The target is a KTSC domain-containing protein from Alphaproteobacteria; the stretch modelled here may be one domain of it.

Target sequence: MKKTLFAVFALSLVAFDAHAISRHDIAGMSCSHVQGIVRAEGAAILRYPSPRNPSLTLYDRFVAHGGYCQIDEEAVAFFVPTADTASCAVLKCQPRIFQPFGDD

The binder is an antibody Fv, a heavy and a light variable domain. Residues are numbered sequentially along each chain as shown.

Starting design: VH: EVQLVQSGGGLVKPGGSLRLSCAASGITLSSYRMSWVRQAPGKGLEWVSVIRSSGSTKYADSVKGRFTISRDNSKNTLYLQMNSLRAEDTAVYYCARPPTRYVSSDNLGYWGQGTLVTVSS VL: DIQMTQSPSSLSASVGDRVTITCRASQSIGAYLNWYQQKPGKAPKLLIYAASLLQSGVPSRFSGSGSETEFTLTISSLHPDDFATYYCQQSDSGPPTTFGQGTKVEIK

Computed backbone of the complex, before any changes:
Amino acid sequence: MKKTLFAVFALSLVAFDAHAISRHDIAGMSCSHVQGIVRAEGAAILRYPSPRNPSLTLYDRFVAHGGYCQIDEEAVAFFVPTADTASCAVLKCQPRIFQPFGDD
Amino acid sequence: EVQLVQSGGGLVKPGGSLRLSCAASGITLSSYRMSWVRQAPGKGLEWVSVIRSSGSTKYADSVKGRFTISRDNSKNTLYLQMNSLRAEDTAVYYCARPPTRYVSSDNLGYWGQGTLVTVSS
Amino acid sequence: DIQMTQSPSSLSASVGDRVTITCRASQSIGAYLNWYQQKPGKAPKLLIYAASLLQSGVPSRFSGSGSETEFTLTISSLHPDDFATYYCQQSDSGPPTTFGQGTKVEIK
């Protein structure tokens, strides 16, 4: 009975890990704290005030590395505001054919 | 495993020519922004040239008109053709690329082993 | 062209010391700054990119900070393997990218 309950609980935890994603309001966090969250969790939703309009909350999915991106995507640097810097670097998945303006 | 294996260095007289090669494995070279960076003996790093995935190229002013960066996609190999060589071109030459194919900057995550070019009479 | 000036040019330190190296850009480069380590006879190794992102496989005792014109590389507790020359590089708008002159970290 106890062994059966452990097996069911363990299988339930494994089954849910693939789809869980945490959401974090980062305006009050340091850059190192934000980066630590993303690194520890693999992927996270970060919510932050828009630099141009601070009353607007922006959000997106950020990743620890390219392994959390689709096969046709790459992890690229993106900058979010945090308590200690306006330019905290995090990684965001982008399509491999995407070229930002100004590359040439 | 990604490797950049360089060849083609050596001793050459002023005014001479030399072609450096950088053979890639583990990646499709033409998908990456590929760079040449050089280092004179006892000196710091100096960017030389880049070829983008689009095929567009750029050069440092010190080598413009004398050096040509190119690639051969069938051989998965990057080249630097160096003409009208000067003593000031004496350096270890490195090929390098970013960790990812998306490039908004030149963060050089992978480097070849370096090839010495000596320009001397 | 954007000039990158590192400070100091060299330093002597002991194993376990905290080491800080600074890099100044002649104009704002946002956070488009990279740090490299180079040992004699070896190719440079990328440590930090985008001012503060740690490259895969780089020990967590390395960290980077700064934006606009002032940047630092910190080694929180120096290891014997960390005696090397360190270079910053601006990569703001593509070529020409420029490197700092280097900082040599020597054993005391």
């Amino acid at each position: 009975m106890k062994k059966t309950l452990f097996a069911v609980f363990a299988l339930s935890l494994v089954a849910f890990d693939a789809h869980a994603i945490s959401r974090h309001d980062i305006a009050g966090m340091s850059c190192s704290h934000v980066q630590g969250i993303v690194r520890a969790e693999g992927a996270a939703i970060l919510r932050y005030p828009s630099p141009r309009n601070p009353s607007l909350t922006l959000y997106d999915r950020f990743v620890a590395h390219g392994g959390y991106c689709q096969i046709d995507e790459e992890a690229v640097a993106f900058f979010v505001p945090t308590a200690d810097t306006a330019s905290c670097a995090v990684l965001k998945c982008q399509p491999r054919i995407f070229q930002p303006f100004g590359d040439d | 495993e990604v490797q950049l294996v360089q060849s083609g260095g050596g001793l050459v007289k002023p005014g001479g020519s030399l072609r450096l090669s950088c053979a890639a494995s583990g990646i499709t070279l033409s998908s990456y922004r590929m760079s040449w960076v050089r280092q004179a003996p006892g000196k710091g790093l100096e960017w030389v040239s880049v070829i983008r995935s689009s095929g567009s190229t750029k050069y440092a002013d010190s080598v413009k008109g004398r050096f040509t960066i190119s690639r051969d996609n069938s051989k998965n190999t990057l080249y630097l053709q160096m003409n009208s060589l000067r003593a000031e071109d004496t350096a270890v030459y490195y090929c390098a690329r970013p960790p990812t194919r998306y490039v908004s900057s030149d963060n050089l995550g992978y480097w070849g082993q370096g090839t010495l070019v000596t320009v001397s009479s | 062209d954007i000039q990158m000036t590192q400070s100091p040019s060299s330093l002597s330190a002991s194993v376990g010391d905290r080491v800080t190296i600074t890099c100044r850009a002649s104009q704002s480069i946002g956070a488009y700054l990279n740090w490299y380590q180079q040992k004699p006879g070896k190719a440079p190794k990328l440590l930090i990119y985008a001012a503060s992102l740690l490259q895969s496989g780089v020990p967590s005792r390395f960290s980077g900070s700064g934006s606009e014109t002032e940047f630092t590389l910190t080694i929180s507790s120096l290891h014997p393997d960390d005696f090397a020359t360190y270079y910053c590089q601006q990569s703001d708008s593509g070529p020409p990218t420029t490197f700092g002159q280097g900082t040599k970290v020597e054993i005391k």

Every structure and every outcome below is computed by a model, not measured at the bench, so whether any of these designs really binds is unknown.

The site has two characters. The heavy chain faces a polar, charged side: target E74 at the edge of a strand, R96 just beyond another, and the acidic pair D103 and D104 in the last loop. In the starting design, heavy R33 and R52 form salt bridges with that acidic pair, while the third heavy CDR loop runs along E74 and reaches V76, F98 and P100. The light chain covers a greasier patch, with A31, Y32 and A50 against target F79, and Y49 and L53 against L91. Each variant below is compared with the parent sequence, meaning the best design so far.

Variant 1: light A31->G

Light A31, in the first light CDR, rests its methyl group against target F79. The mutation to glycine removes that methyl. Predicted affinity increases by a large margin, and since this is a single change, the gain belongs to it. G31 keeps only a marginal contact with F79 and S87, but light Y49 and L53 now both reach A77. Perhaps the smaller residue lets the light chain settle closer; the contacts alone do not prove it. G31 joins the parent sequence.

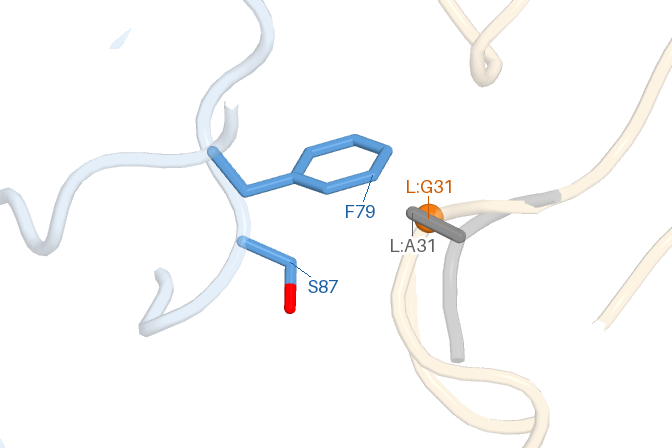
Light A31->G beside target F79 and S87, with the old side chain in gray, the new one in orange and the target in blue. In every panel, a dashed line is a polar contact in that particular model; some don't hold up in repeat predictions, and the text doesn't count them.

Variant 2: heavy R101->T + heavy S105->T

Both residues sit in the third heavy CDR. R101 bonds to E74 through its backbone, but its side chain lies against R96, a like charge. S105 has no steady contact. Together the two mutations are expected to help. T101 keeps the backbone bond, and its side chain hydrogen-bonds to E74 and to the backbone of I97 while resting on I97. T105 only grazes A77 and F79. Relief from the arginine-arginine repulsion is a likely reason, though the pair is never separated. Both threonines are carried forward.

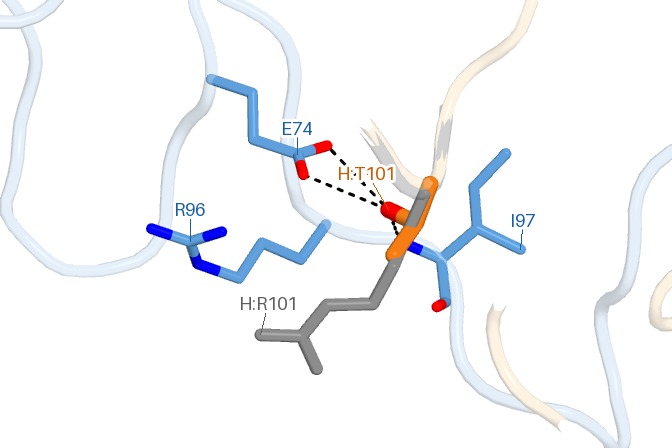
Heavy R101->T near target E74, R96 and I97.

Variant 3: heavy P98->A + heavy Y102->R

P98, at the base of the third heavy CDR, touches nothing on the target. Y102 bonds to E74 through its backbone and lies against V76, Q94 and I97. With both mutations, predicted affinity is much lower. R102 does form a salt bridge with E74 and a bond to the backbone of P95, but the binding pose shifts and the neighbouring T100 and T101 lose their hold on E74. Losing the rigid proline may loosen the loop, but the pairing leaves this open. The parent sequence stays as it was.

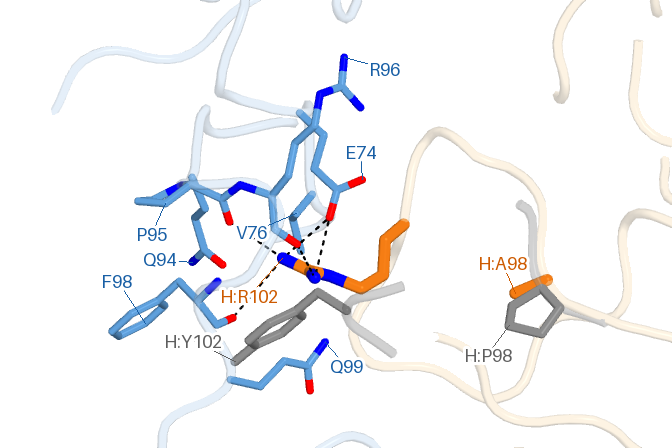
Heavy Y102->R and P98->A, with the old binder laid onto the new pose, near target E74, V76, Q94 and P95.

Variant 4: light Y32->H + light L53->S

Light Y32 lies against F79, and light L53, in the second light CDR, covers A77, A89 and L91. Changing both is expected to hurt badly. The model settles on no reliable pose, so new contacts cannot be read. A plausible reason is that serine is too small and polar to replace leucine on a greasy patch, but histidine's share is unknown. Neither mutation is kept.

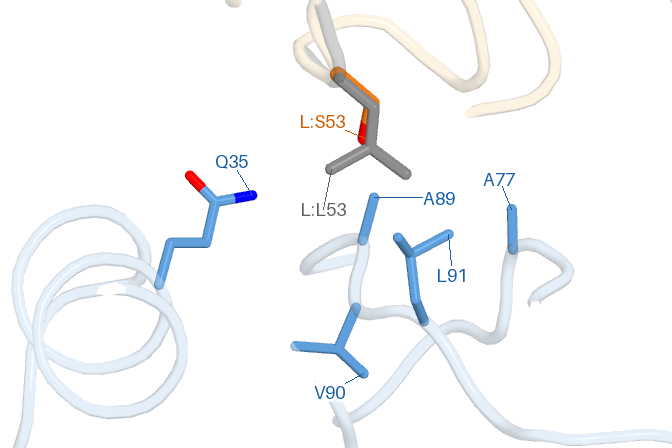
Light L53->S, laid onto the earlier design's pose, near target A77, A89 and L91.

Variant 5: heavy T101->N

This mutation tests T101 alone, with its bonds to E74 and the I97 backbone and its contact with the I97 side chain. Predicted affinity decreases sharply. The pose shifts, and N101 is left with a single backbone-to-backbone bond to G66. Asparagine is polar too, but it lacks threonine's methyl group, which probably matters against I97. T101 remains in the parent sequence.

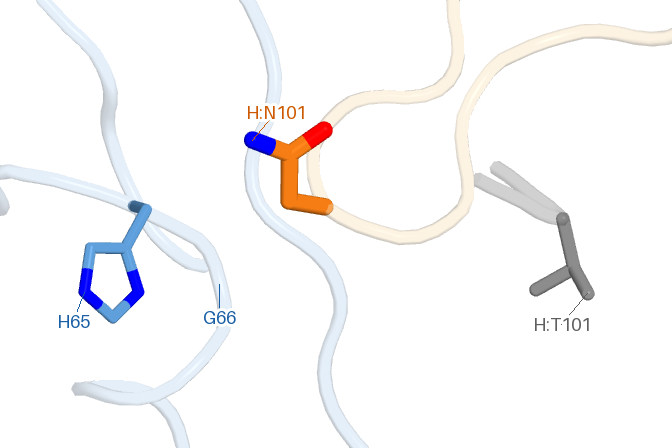
Heavy T101->N, with the old binder laid onto the new pose, near target H65 and G66.

Variant 6: heavy S31->F + light Y32->F

Heavy S31, in the first heavy CDR, makes only passing contact with I97, F98 and Q99; light Y32 rests on F79. With both changed to phenylalanine, predicted affinity is essentially unchanged. Heavy F31 still only brushes I97 and Q99, and light F32 stays on F79. It seems the tyrosine's hydroxyl adds little, since the aromatic ring alone keeps the contact. With no gain, the parent sequence is retained.

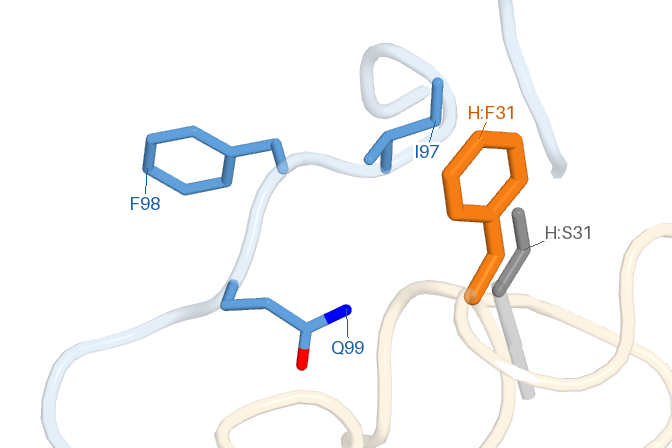
Heavy S31->F near target I97, F98 and Q99.

Variant 7: heavy Y102->D + heavy S104->Y

Y102 again contributes its backbone bond to E74 and its contacts with V76, Q94 and I97, while the side chain of S104 bonds to the backbone of A77. Predicted affinity falls steeply with this pair. D102 keeps only V76, and Y104 finds no steady partner. An aspartate placed near E74 probably meets a like charge, though the tyrosine at 104 may also contribute. Both mutations are dropped.

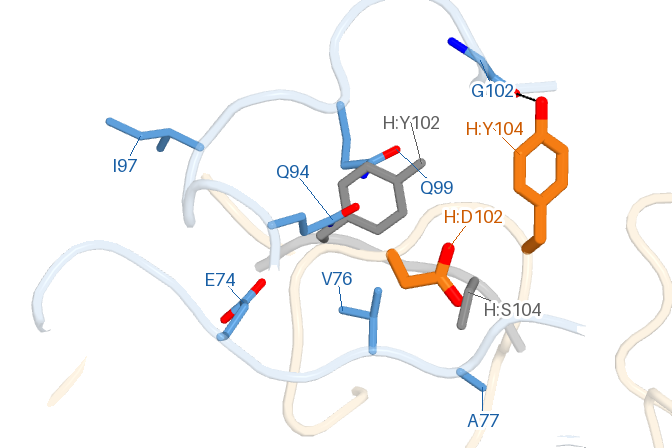
Heavy Y102->D and S104->Y near target E74, V76, A77 and Q94.

Variant 8: heavy T100->H + heavy T101->W

T100 lies against E74 and V76, and T101 makes the E74 and I97 contacts already described. The double mutation is expected to hurt a great deal. H100 has no steady contact, W101 merely grazes G66 and A75, and the pose shifts. Two large rings probably do not fit where two small threonines sat, but the variant cannot say which is worse. The parent sequence is unchanged.

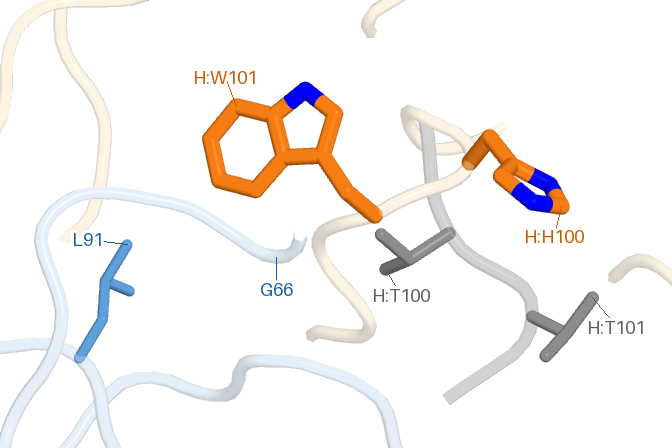
Heavy T101->W and T100->H, with the old binder laid onto the new pose, near target G66 and L91.

Variant 9: heavy T100->N + light G30->N

Here T100, on E74 and V76, changes together with light G30, which only skims S87. Predicted affinity is far lower. Neither asparagine holds a steady contact, the pose shifts, and T101 loses its bonds to E74. As asparagine lacks threonine's methyl group, it may sit less well against V76; the light-chain change remains a possible contributor. Neither mutation is carried forward.

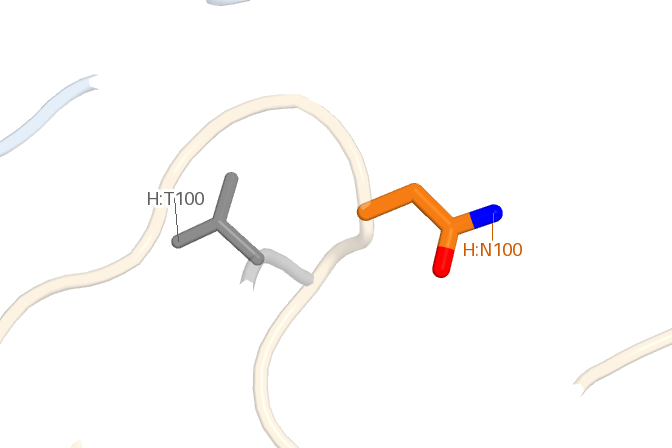
Heavy T100->N, with the old binder laid onto the new pose and no target residue close enough to be drawn.

Variant 10: heavy S30->A + heavy R33->H

S30 rests on Q99, and R33 forms a salt bridge with D103. Losing both side chains leaves predicted affinity about the same. A30 and H33 have no steady contacts, and S104 gives up its bond to A77. Meanwhile Y102 gains contact with E74 and a bond to the backbone of P95, which may compensate. In this context, then, the R33 salt bridge looks dispensable. The parent sequence keeps S30 and R33.

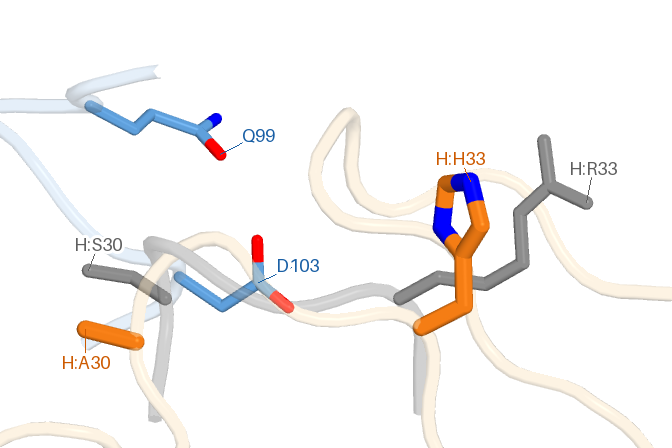
Heavy S30->A and R33->H near target Q99 and D103.

Variant 11: heavy S53->T + light Y32->D

S53, in the second heavy CDR, hydrogen-bonds to D103 through both backbone and side chain; light Y32 sits on F79. The combination is expected to hurt severely. T53 only skims Q99, whereas light D32 still touches F79. The extra methyl of threonine may crowd S53's place, and a charged aspartate suits an aromatic neighbour poorly, but the two effects cannot be separated. Both mutations are set aside.

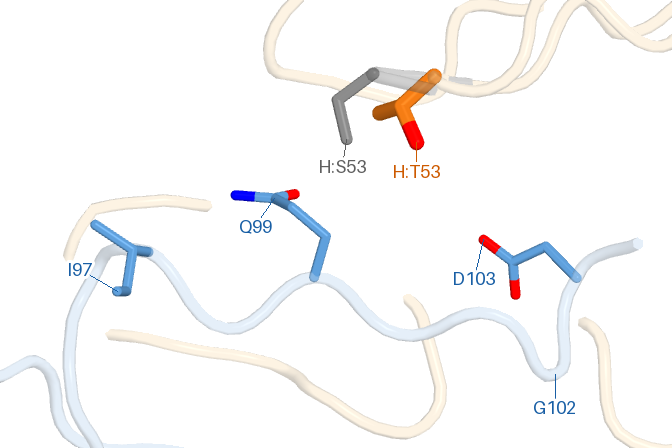
Heavy S53->T near target I97, Q99, G102 and D103.

Variant 12: heavy S56->N + light Y32->V

S56, also in the second heavy CDR, bonds to D104, and light Y32 again covers F79. Predicted affinity stays level. N56 hardly meets D104, so that bond seems to matter little, and light V32 still rests on F79. Apparently a greasy side chain can serve at light 32 without a ring. The parent sequence stands.

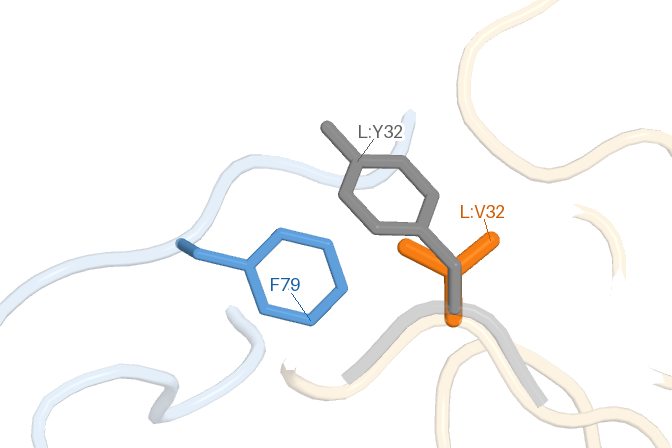
Light Y32->V against target F79.

Variant 13: heavy Y102->R + light P95->L

Y102 has the contacts seen before, and light P95, in the third light CDR, has none that are steady. Predicted affinity is higher with both changes. R102 keeps the backbone bond to E74, lies along E74, Q94 and I97, and bonds to the backbone of P95. Elsewhere, heavy S31 bonds to the backbone of I97 and R33 pairs with D104. Arginine's positive charge suits acidic E74, a likely reason. Light L95 still touches nothing steadily, but its share is untested. This arginine also appears in variant 3, there beside P98->A, so its value depends on its surroundings. Both mutations enter the parent sequence.

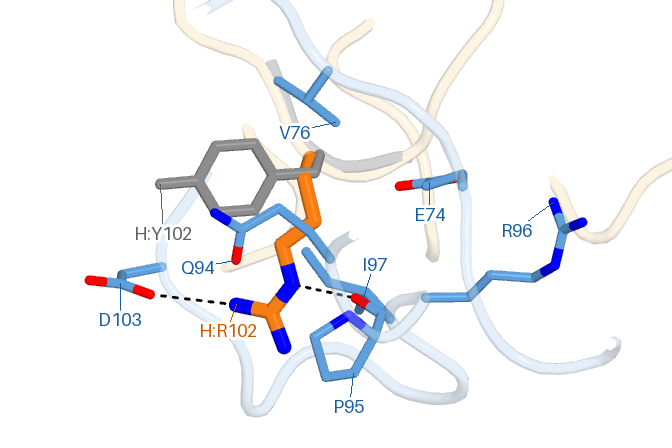
Heavy Y102->R near target E74, Q94, P95 and I97.

Variant 14: heavy S53->T + heavy T101->S

In the new parent sequence, S53 bonds to D104 through its backbone, and T101 makes its usual contacts with E74 and I97. Together the mutations bring a large drop in predicted affinity. S101 keeps every hydrogen bond but no longer rests on I97, and T53 bonds to the backbone of F101 instead. The missing methyl at 101 is a reasonable suspect, with S53->T an equally open one. S53 and T101 stay.

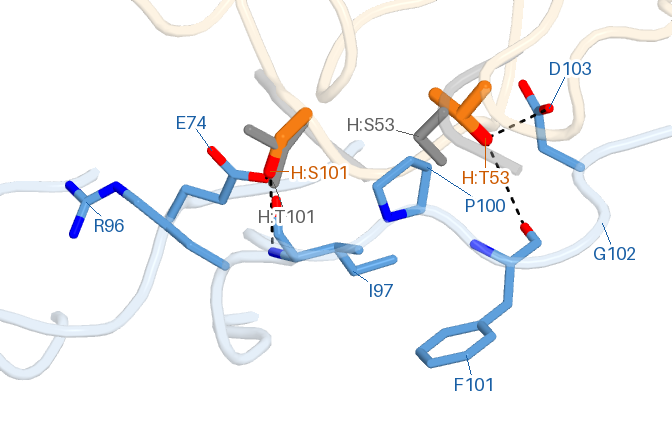
Heavy T101->S and S53->T near target E74, I97, F101 and D103.

Variant 15: heavy S31->R + light G30->Y

S31 now bonds to the backbone of I97, while light G30 just brushes S87. Predicted affinity is much lower with this pair. R31 has no steady contact, light Y30 does no more than G30 did, and the pose shifts, costing R33 its salt bridge with D104 and T101 its contacts with I97. A long, charged side chain probably cannot take the place of a small hydroxyl here, though light Y30 may share the blame. Neither mutation is adopted.

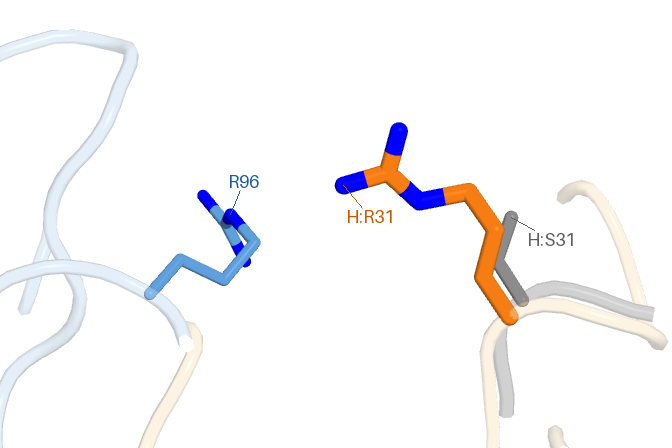
Heavy S31->R, with the old binder laid onto the new pose, near target R96.

The best design overall is therefore the one reached at variant 13, carrying light A31->G, heavy R101->T + S105->T, and heavy Y102->R + light P95->L. Its predicted affinity is far higher than the starting design's.

Final design: VH: EVQLVQSGGGLVKPGGSLRLSCAASGITLSSYRMSWVRQAPGKGLEWVSVIRSSGSTKYADSVKGRFTISRDNSKNTLYLQMNSLRAEDTAVYYCARPPTTRVSTDNLGYWGQGTLVTVSS VL: DIQMTQSPSSLSASVGDRVTITCRASQSIGGYLNWYQQKPGKAPKLLIYAASLLQSGVPSRFSGSGSETEFTLTISSLHPDDFATYYCQQSDSGLPTTFGQGTKVEIK

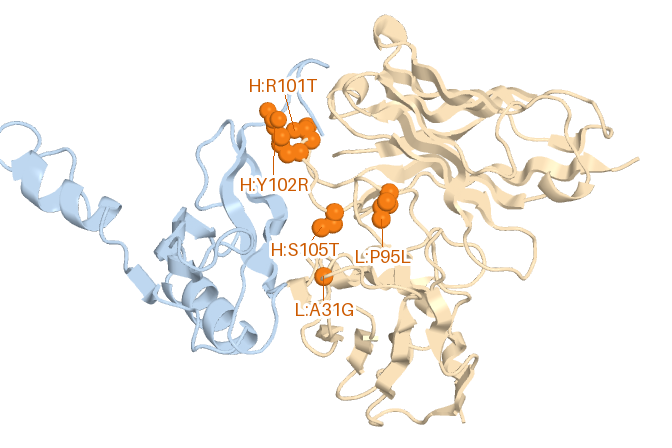
The whole final complex, target in pale blue and binder in pale orange, with the side chains that differ from the start shown as orange spheres.

What this target wants from a binder

The predictions favor a third heavy CDR that grips E74 and I97 precisely. Position 101 is the clearest case: threonine offers both a hydroxyl and a methyl, asparagine alone hurts, and serine and tryptophan appear only in losing pairs. Threonine at 100 also looks worth keeping, though histidine and asparagine there were never tested alone. At 102, next to E74, arginine is favored when P98 is intact, and an acidic residue is best avoided.

Facing the acidic tail, R33 can pair with D103 or D104, but histidine was tolerated in an earlier parent sequence, so this is a preference, not a requirement. Serine is the safer choice at heavy 53, as threonine sits in two losing pairs. At heavy 31, a small polar residue fits the final pose; phenylalanine was neutral earlier, and arginine came with a loss.

On the light chain, the patch around F79, A77, A89 and L91 favors greasy contact: leucine at 53, and tyrosine, phenylalanine or valine at 32. Histidine and aspartate at 32 occur only in losing pairs. Glycine at 31 has the firmest support, because it was changed alone. In general, the predictions favor small, well-fitted side chains near I97, positive charge near E74, and no polar replacements on the greasy patch.